# Side-chain substitutions in a nanobody against a pterin-binding domain protein

The target is a pterin-binding domain-containing protein from Halobacteria, possibly a single domain of it. Its site combines several helices with neighboring loops and presents both nonpolar and charged side chains.

Target sequence: MNLKMAHEPNDADGLILNTLTEGRNSPQNLADKLDYSRQYVQNRLQLLNAAEFVENIGGGLYELTDKGRDEIGAPERDQLERVADALDEIEAAFERGDPEAARAALEQAQEAISDTNSND

Starting nanobody (VHH, 120 residues): EVQLVESGGGLVKPGGSLRLSCAASGFLGNVPVMAWFRQAPGKEREFVSAIASTGSIEYADSVKGRFTISRDNAKNSLYLQMNSLRAEDTAVYYCAAFGLISPGSLVDYWGQGTLVTVSS

Backbone model:
Amino acid sequence: MNLKMAHEPNDADGLILNTLTEGRNSPQNLADKLDYSRQYVQNRLQLLNAAEFVENIGGGLYELTDKGRDEIGAPERDQLERVADALDEIEAAFERGDPEAARAALEQAQEAISDTNSND
Amino acid sequence: EVQLVESGGGLVKPGGSLRLSCAASGFLGNVPVMAWFRQAPGKEREFVSAIASTGSIEYADSVKGRFTISRDNAKNSLYLQMNSLRAEDTAVYYCAAFGLISPGSLVDYWGQGTLVTVSS
Repeated sequence: MNLKMAHEPNDADGLILNTLTEGRNSPQNLADKLDYSRQYVQNRLQLLNAAEFVENIGGGLYELTDKGRDEIGAPERDQLERVADALDEIEAAFERGDPEAARAALEQAQEAISDTNSND
Repeated sequence: EVQLVESGGGLVKPGGSLRLSCAASGFLGNVPVMAWFRQAPGKEREFVSAIASTGSIEYADSVKGRFTISRDNAKNSLYLQMNSLRAEDTAVYYCAAFGLISPGSLVDYWGQGTLVTVSS
């Protein structure tokens, strides 16, 4: 056999990190969603934890760190929270017939995402 | 070309010690995490320990206090000191390195493995 090491592209880590942008999760739930074994996902989470891309927050749960978000190019959590809040206000403003409030909330959402503006 | 070569495996009695080594070559740039995994017959590969370029170290619960991971950047080598060995530590031990080629592209490098047998 080969003394040369084989290497593999590892799409699983990207899928795990992307799923964690939706919120904290467990190895079993990640495995079920991504169609991997629990042991495989646990192995990847321990590596990602060592790289500081995820954090074990107790209770069998992991969450994405700011470093992990940077690694996959995901928006900062605070930025996503600001956009989500603005979108909720846009909906509420339309329901009460307040177009100026809707416009203001739209401007807040646009400001929150301005540093990720891309024409890809 | 990246190459990882493990050595130091062998037959040892329970309670004994072994020191595994991994010679790594061909890396271009920073390797964020190096790690040891093991695979016993009939089982999935499982995490043993990892050491990040930041100095952060993780151990599987089953080996804490008995195994010590270390890294020698001058020699580009990874080590695992295994003390108080038990029969359940019998496995093929793999050296691994994990890094990024580009944003969102995670790549694993694996060695071929070295056999550790703990038996009376």

Numbering runs sequentially along each chain and follows no antibody scheme. All substitutions are in the nanobody, whose binding loops are CDR1, CDR2 and CDR3; target residues are identified as such. The structures and binding effects are computed, not measured, and may be mistaken.

1. Asparagine in place of Glu58 is predicted to boost binding over the starting design. The CDR2 glutamate rests against target Ala50, whereas asparagine only grazes target Asn49 and Ala50. These contacts do not explain the gain, though shedding a negative charge may help. This variant becomes the current lead.

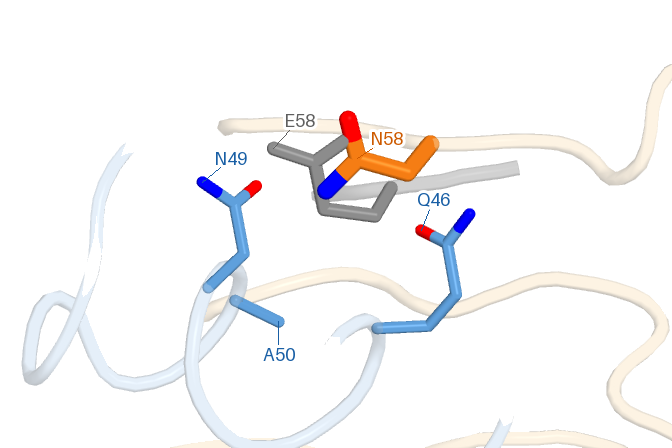
Asparagine (orange) in place of Glu58 (gray), with target Gln46, Asn49 and Ala50 in blue. Dashes in these pictures mark polar contacts in a single prediction; the text follows the consensus of the predictions, so the two can differ.

2. Incorporating tryptophan in place of Ala52, serine in place of Asn58 and arginine in place of Leu106 is expected to reduce affinity sharply. In the lead, both CDR2 residues lie near target Ala50, and Leu106 of CDR3 meets target Phe53. The variant yields no reliable complex, so crowding by tryptophan and a poorly accommodated arginine are only possibilities.

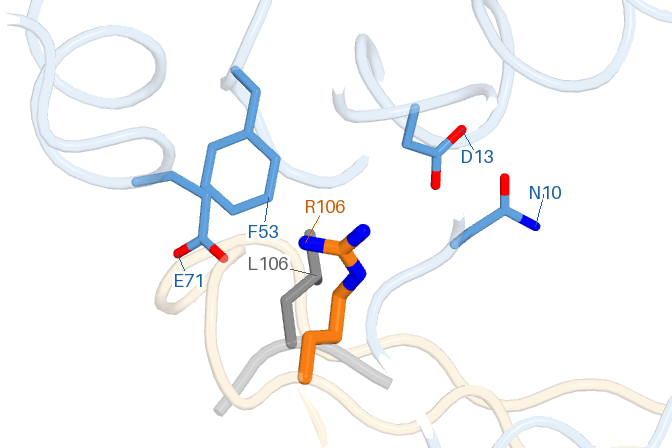
Arginine in place of Leu106, overlaid on the lead's pose, with target Asp13, Phe53 and Glu71.

3. Swapped into the current lead, alanine in place of Val33 and arginine in place of Asp108 severely impair modelled binding. Val33 of CDR1 covers target Ala50 and Ala51, while Asp108 of CDR3 forms a salt bridge with target Arg44. The variant cannot be placed with confidence, but charge reversal could turn that attraction into repulsion, and alanine offers less nonpolar surface.

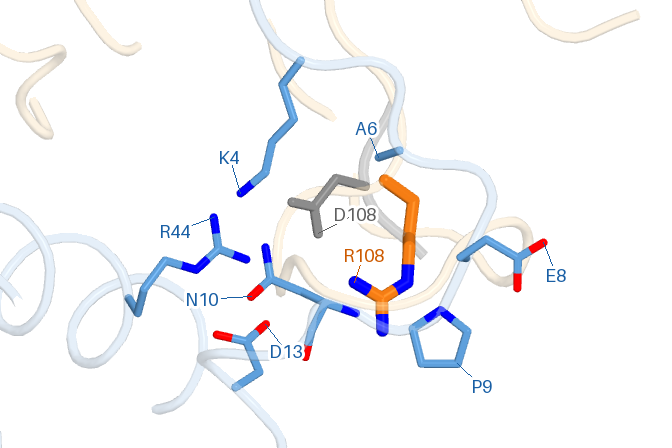
Arginine in place of Asp108, overlaid on the lead's pose, with target Glu8, Asn10, Asp13 and Arg44.

4. Serine in place of Asn58 and histidine in place of Phe98 make predicted binding weaker. Serine keeps the same glancing contacts. Phe98 of CDR3 lies against target Leu47, Leu48 and Ala51, but histidine retains only the first, and the nanobody shifts. A polar ring probably suits this hydrophobic patch less well.

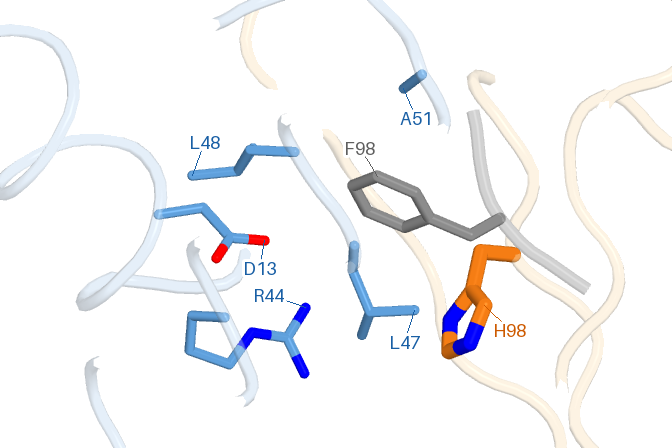
Histidine in place of Phe98, with target Leu47, Leu48 and Ala51.

5. In the model, tryptophan in place of Ala35, valine in place of Leu106 and tyrosine in place of Asp108 appear to compromise binding severely. No dependable arrangement emerges. Tyrosine cannot reproduce the salt bridge to target Arg44, valine may fall short of target Phe53, and tryptophan may not fit where Ala35 of CDR1 brushes target Leu47.

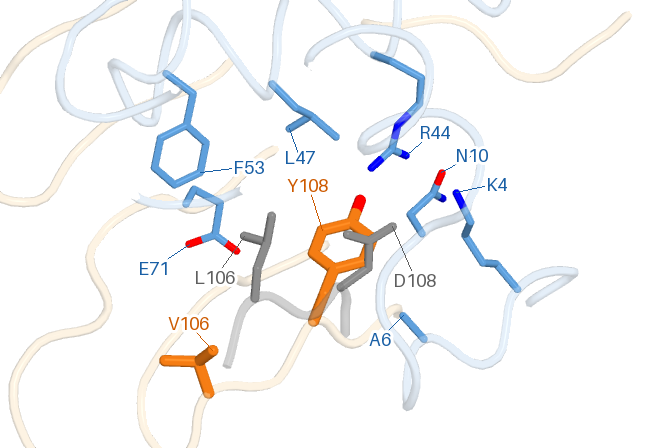
Tyrosine in place of Asp108 and valine in place of Leu106, overlaid on the lead's pose, with target Asn10, Arg44 and Phe53.

6. Incorporating isoleucine in place of Pro32 is expected to boost affinity. The CDR1 proline has no lasting partner, whereas isoleucine reaches target Phe53, a plausible hydrophobic match. CDR3 also resettles: Leu106 leaves that ring and forms a backbone hydrogen bond with target Asn10, and Leu100 meets target Glu71, although Phe98 loses some packing. The substitution is carried forward.

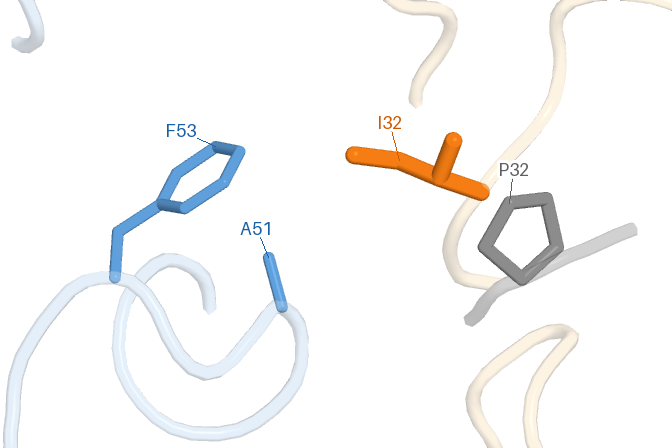
Isoleucine in place of Pro32, with target Ala51 and Phe53.

7. Swapped into the current lead, asparagine in place of Ser56 and phenylalanine in place of Leu106 boost predicted binding. Ser56 of CDR2 only skims target Glu52, while asparagine hydrogen-bonds to the backbone of target Ala50. Phenylalanine keeps leucine's contacts and extends to target Leu17 and Phe53. Asn58, Gly104 and Asp108 also gain hydrogen bonds. Either substitution could be responsible, and both are kept.

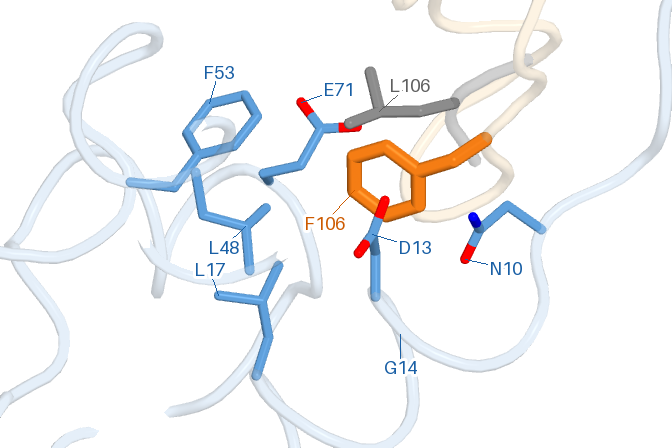
Phenylalanine in place of Leu106, with target Asn10, Asp13, Leu17 and Phe53.

8. Serine in place of both Gly29 and Thr54, with leucine in place of Phe98, leaves computed binding about the same. Position 29 makes no steady contact, and position 54 stays peripheral. Leucine trades the ring's packing against target Asp13, Leu47 and Leu48 for lighter contacts, suggesting that a smaller nonpolar residue suffices. The lead is unchanged.

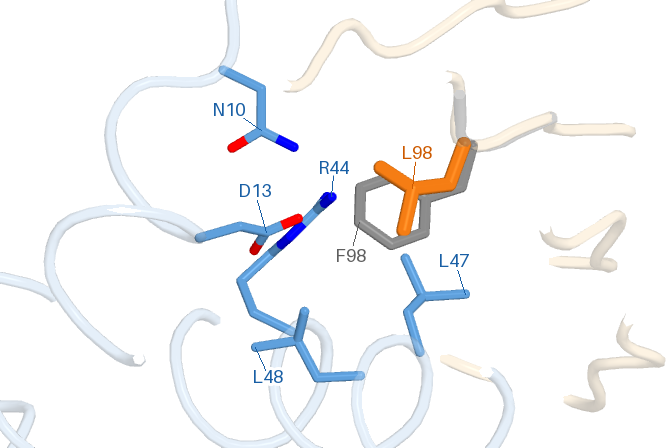
Leucine in place of Phe98, with target Asp13, Arg44, Leu47 and Leu48.

9. Histidine in place of Leu100, methionine in place of Phe106 and proline in place of Asp108 are predicted to compromise binding greatly. Histidine adds a hydrogen bond to target Glu71, and methionine moves onto target Leu47 and Leu48. Proline loses all of aspartate's contacts, and backbone pairing with target Ala6, Glu8, Asn10 and Glu71 disappears. Lacking both a charge and an amide hydrogen, proline is a likely contributor, though it is not tested alone.

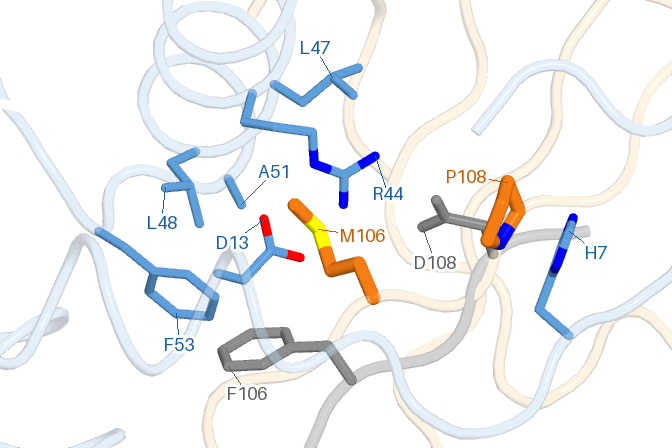
Methionine in place of Phe106 and proline in place of Asp108, with target Asp13, Arg44, Leu47 and Leu48.

10. Incorporating lysine in place of Asn58 is not expected to alter affinity appreciably. Lysine gives up a hydrogen bond to the backbone of target Gln46 but preserves the one to target Asn49 and still touches target Ala50. Either hydrogen-bond donor seems acceptable, and the lead keeps asparagine.

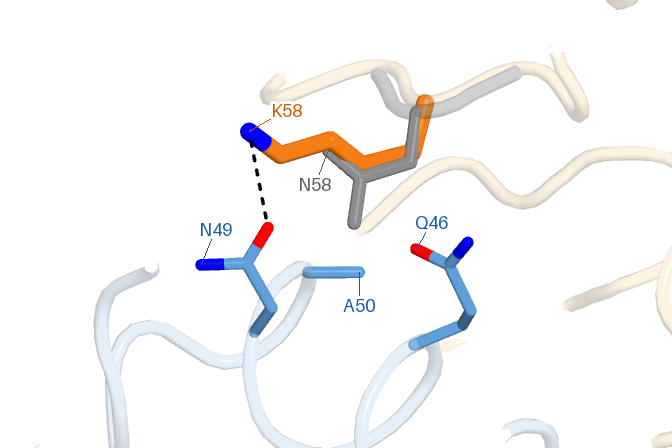
Lysine in place of Asn58, with target Gln46, Asn49 and Ala50.

11. Swapped into the current lead, tyrosine in place of the nanobody's Ala50 and serine in place of Asn56 impair modelled binding. Tyrosine makes fuller contact with the target's Ala50, but serine loses the hydrogen bond to that residue's backbone, and Asn58 loses its bonds to target Gln46 and Asn49. The added packing apparently does not repay the loss of this CDR2 network.

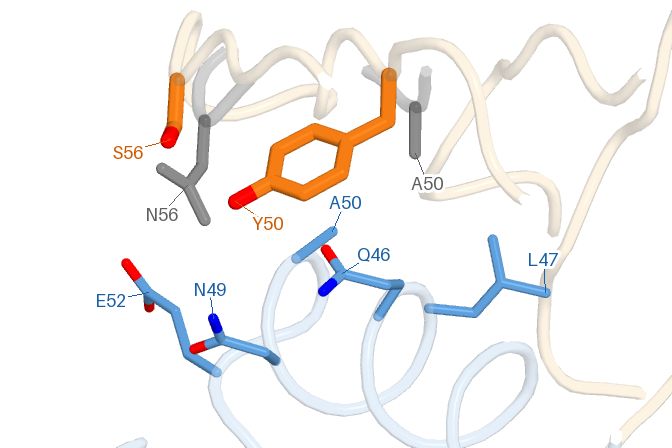
Tyrosine in place of nanobody Ala50 and serine in place of Asn56, with target Gln46, Asn49 and Ala50.

12. Asparagine in place of Tyr109 makes predicted binding essentially no different. Both side chains lean from CDR3 onto target His7, and asparagine adds a hydrogen bond to it. Such a bond may do little more than replace one to water. Tyrosine stays.

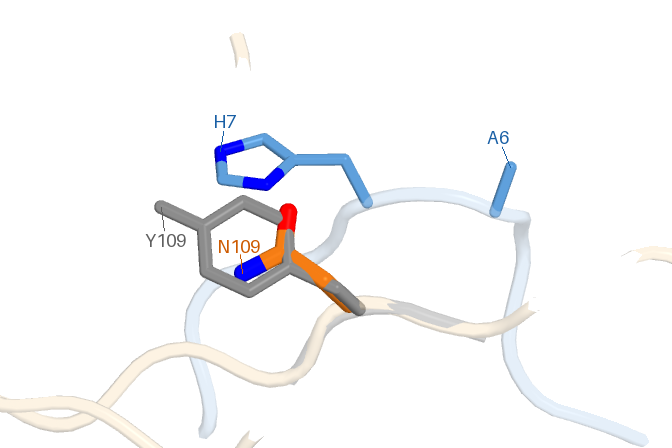
Asparagine in place of Tyr109, with target Ala6 and His7.

13. By computation, tyrosine in place of Phe106 appears to be neutral. The ring still meets target Asp13 and Leu17, and tyrosine hydrogen-bonds to target Glu71. However, packing with target Phe53 is lost, as is the backbone pairing of Gly104 with target Glu71. Gains and losses may cancel, and phenylalanine is retained.

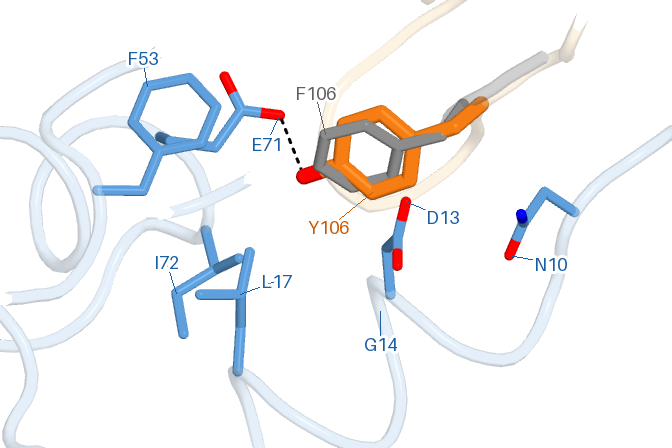
Tyrosine in place of Phe106, with target Asp13, Leu17, Phe53 and Glu71.

14. Incorporating phenylalanine in place of Ala52 is expected to reduce affinity sharply. Alanine just reaches target Ala50, and with phenylalanine no credible complex is found. This single substitution suggests that CDR2 has little room here, consistent with the tryptophan of variant 2.

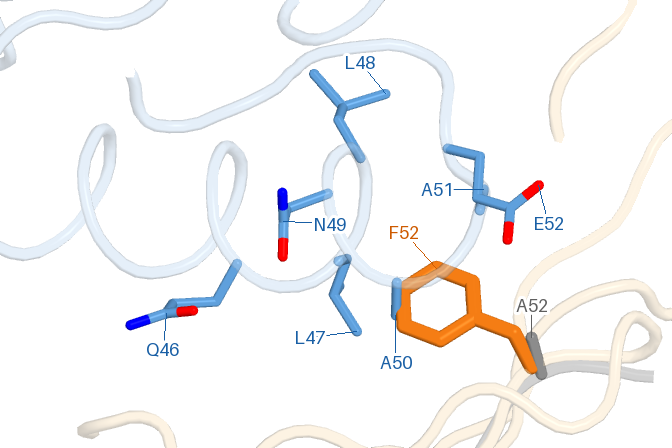
Phenylalanine in place of Ala52, overlaid on the lead's pose, with target Asn49, Ala50, Ala51 and Glu52.

15. Swapped into the current lead, leucine in place of Ala35, histidine in place of Phe98 and alanine in place of Asp108 severely impair predicted binding. The variant's placement is too uncertain to show contacts. Crowding near target Leu47, poorer hydrophobic packing and removal of the salt bridge to target Arg44 could each contribute.

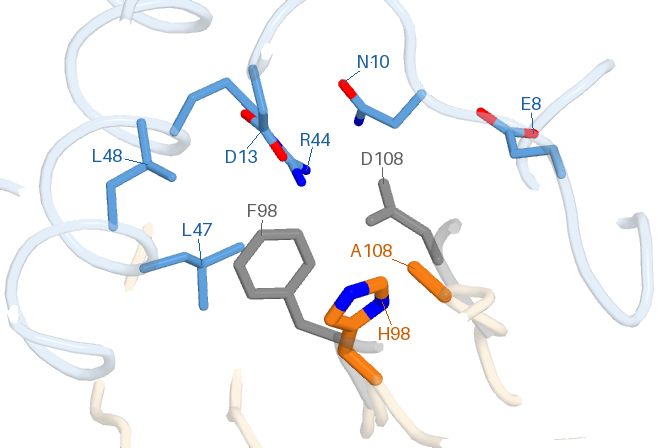
Alanine in place of Asp108 and histidine in place of Phe98, overlaid on the lead's pose, with target Asn10, Arg44 and Leu47.

16. Aspartate in place of both Ser102 and Gly104, with leucine in place of Phe106, makes modelled binding weaker. Position 102 loses a faint contact with target Glu71, and position 104 exchanges backbone bonding to that residue for packing against target Ile72. Leucine no longer reaches target Leu17 or Phe53. Both the lost contacts and the added negative charge near a glutamate may matter.

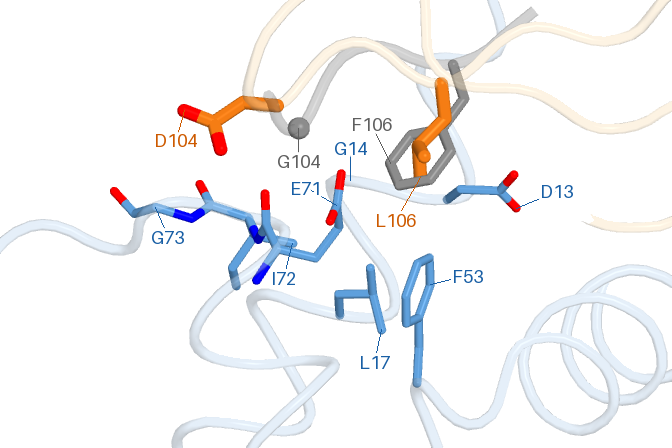
Leucine in place of Phe106 and aspartate in place of Gly104, with target Leu17, Phe53, Glu71 and Ile72.

17. In the model, leucine in place of Val33 and lysine in place of Phe98 appear to compromise binding. Leucine keeps target Ala51 but exchanges target Ala50 for Leu47. Lysine forms a salt bridge with target Asp13, yet approaches the positive target Arg44 and loses target Leu48. Repulsion and reduced packing may outweigh the new ion pair.

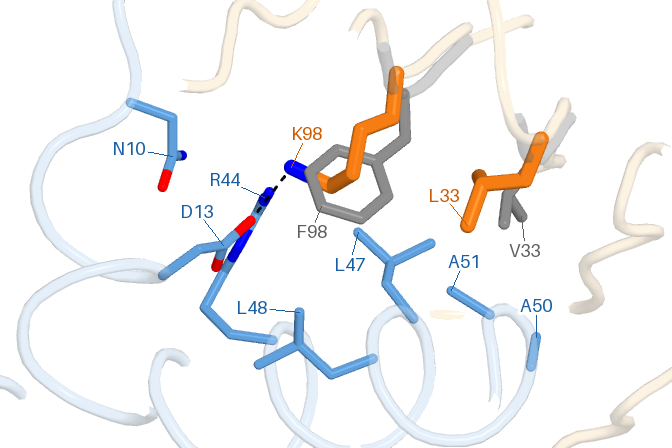
Lysine in place of Phe98 and leucine in place of Val33, with target Asp13, Arg44, Leu47 and Ala51.

18. Incorporating leucine in place of Phe98, arginine in place of Leu100 and isoleucine in place of Ser105 is expected to boost affinity. Arginine maintains the packing against target Glu71 and adds a salt bridge to it. Leu98 makes only light contacts, as in the neutral variant 8, and position 105 has no steady partner before or after. The salt bridge is a plausible explanation, although no variant isolates it. All three substitutions are kept.

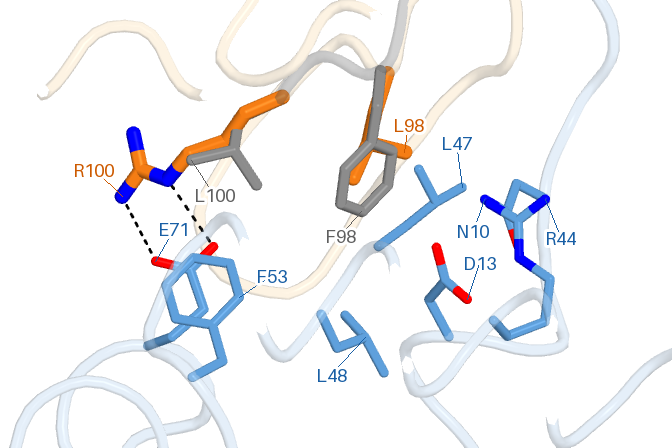
Leucine in place of Phe98 and arginine in place of Leu100, with target Asp13, Leu47 and Glu71.

Variant 18 ranks best overall, with a confidently modelled interface and predicted binding far better than that of the starting design. It differs from the start in carrying Ile32, Asn56, Asn58, Leu98, Arg100, Ile105 and Phe106.

Final sequence: EVQLVESGGGLVKPGGSLRLSCAASGFLGNVIVMAWFRQAPGKEREFVSAIASTGNINYADSVKGRFTISRDNAKNSLYLQMNSLRAEDTAVYYCAALGRISPGIFVDYWGQGTLVTVSS

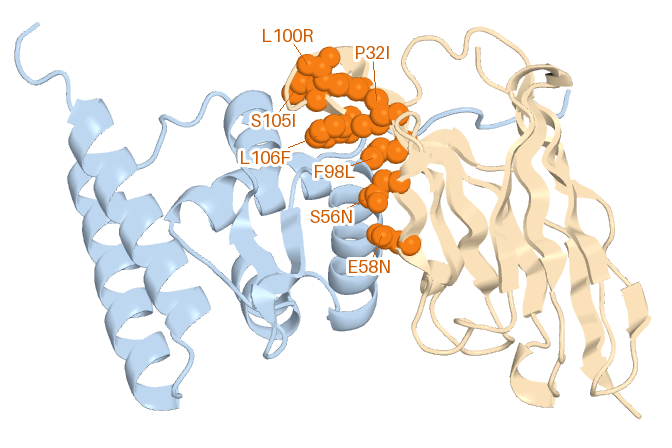
The whole final complex, with the target pale blue, the nanobody pale orange and side chains that differ from the start as orange spheres.

Against this target, the predictions favor nonpolar side chains at nanobody positions 32 and 33, over target Ala50, Ala51 and Phe53, and an aromatic ring at 106 that reaches target Leu17. They favor hydrogen-bond donors along target Asn49 and Ala50: asparagine at 56, and asparagine or lysine at 58. The best design pairs Asp108 with target Arg44 and Arg100 with target Glu71, while its CDR3 backbone bonds to target Glu8, Asn10 and Glu71. Framework residues Phe37, Glu44, Arg45 and Phe47, never varied here, engage the region around target Asn43. Position 98 accepts phenylalanine or leucine.

The predictions most clearly disfavor a bulky ring at nanobody position 52. On the less direct evidence of combined substitutions, they also argue against enlarging Ala35, placing histidine or lysine at 98, adding acidic residues at 102 and 104, and replacing Asp108.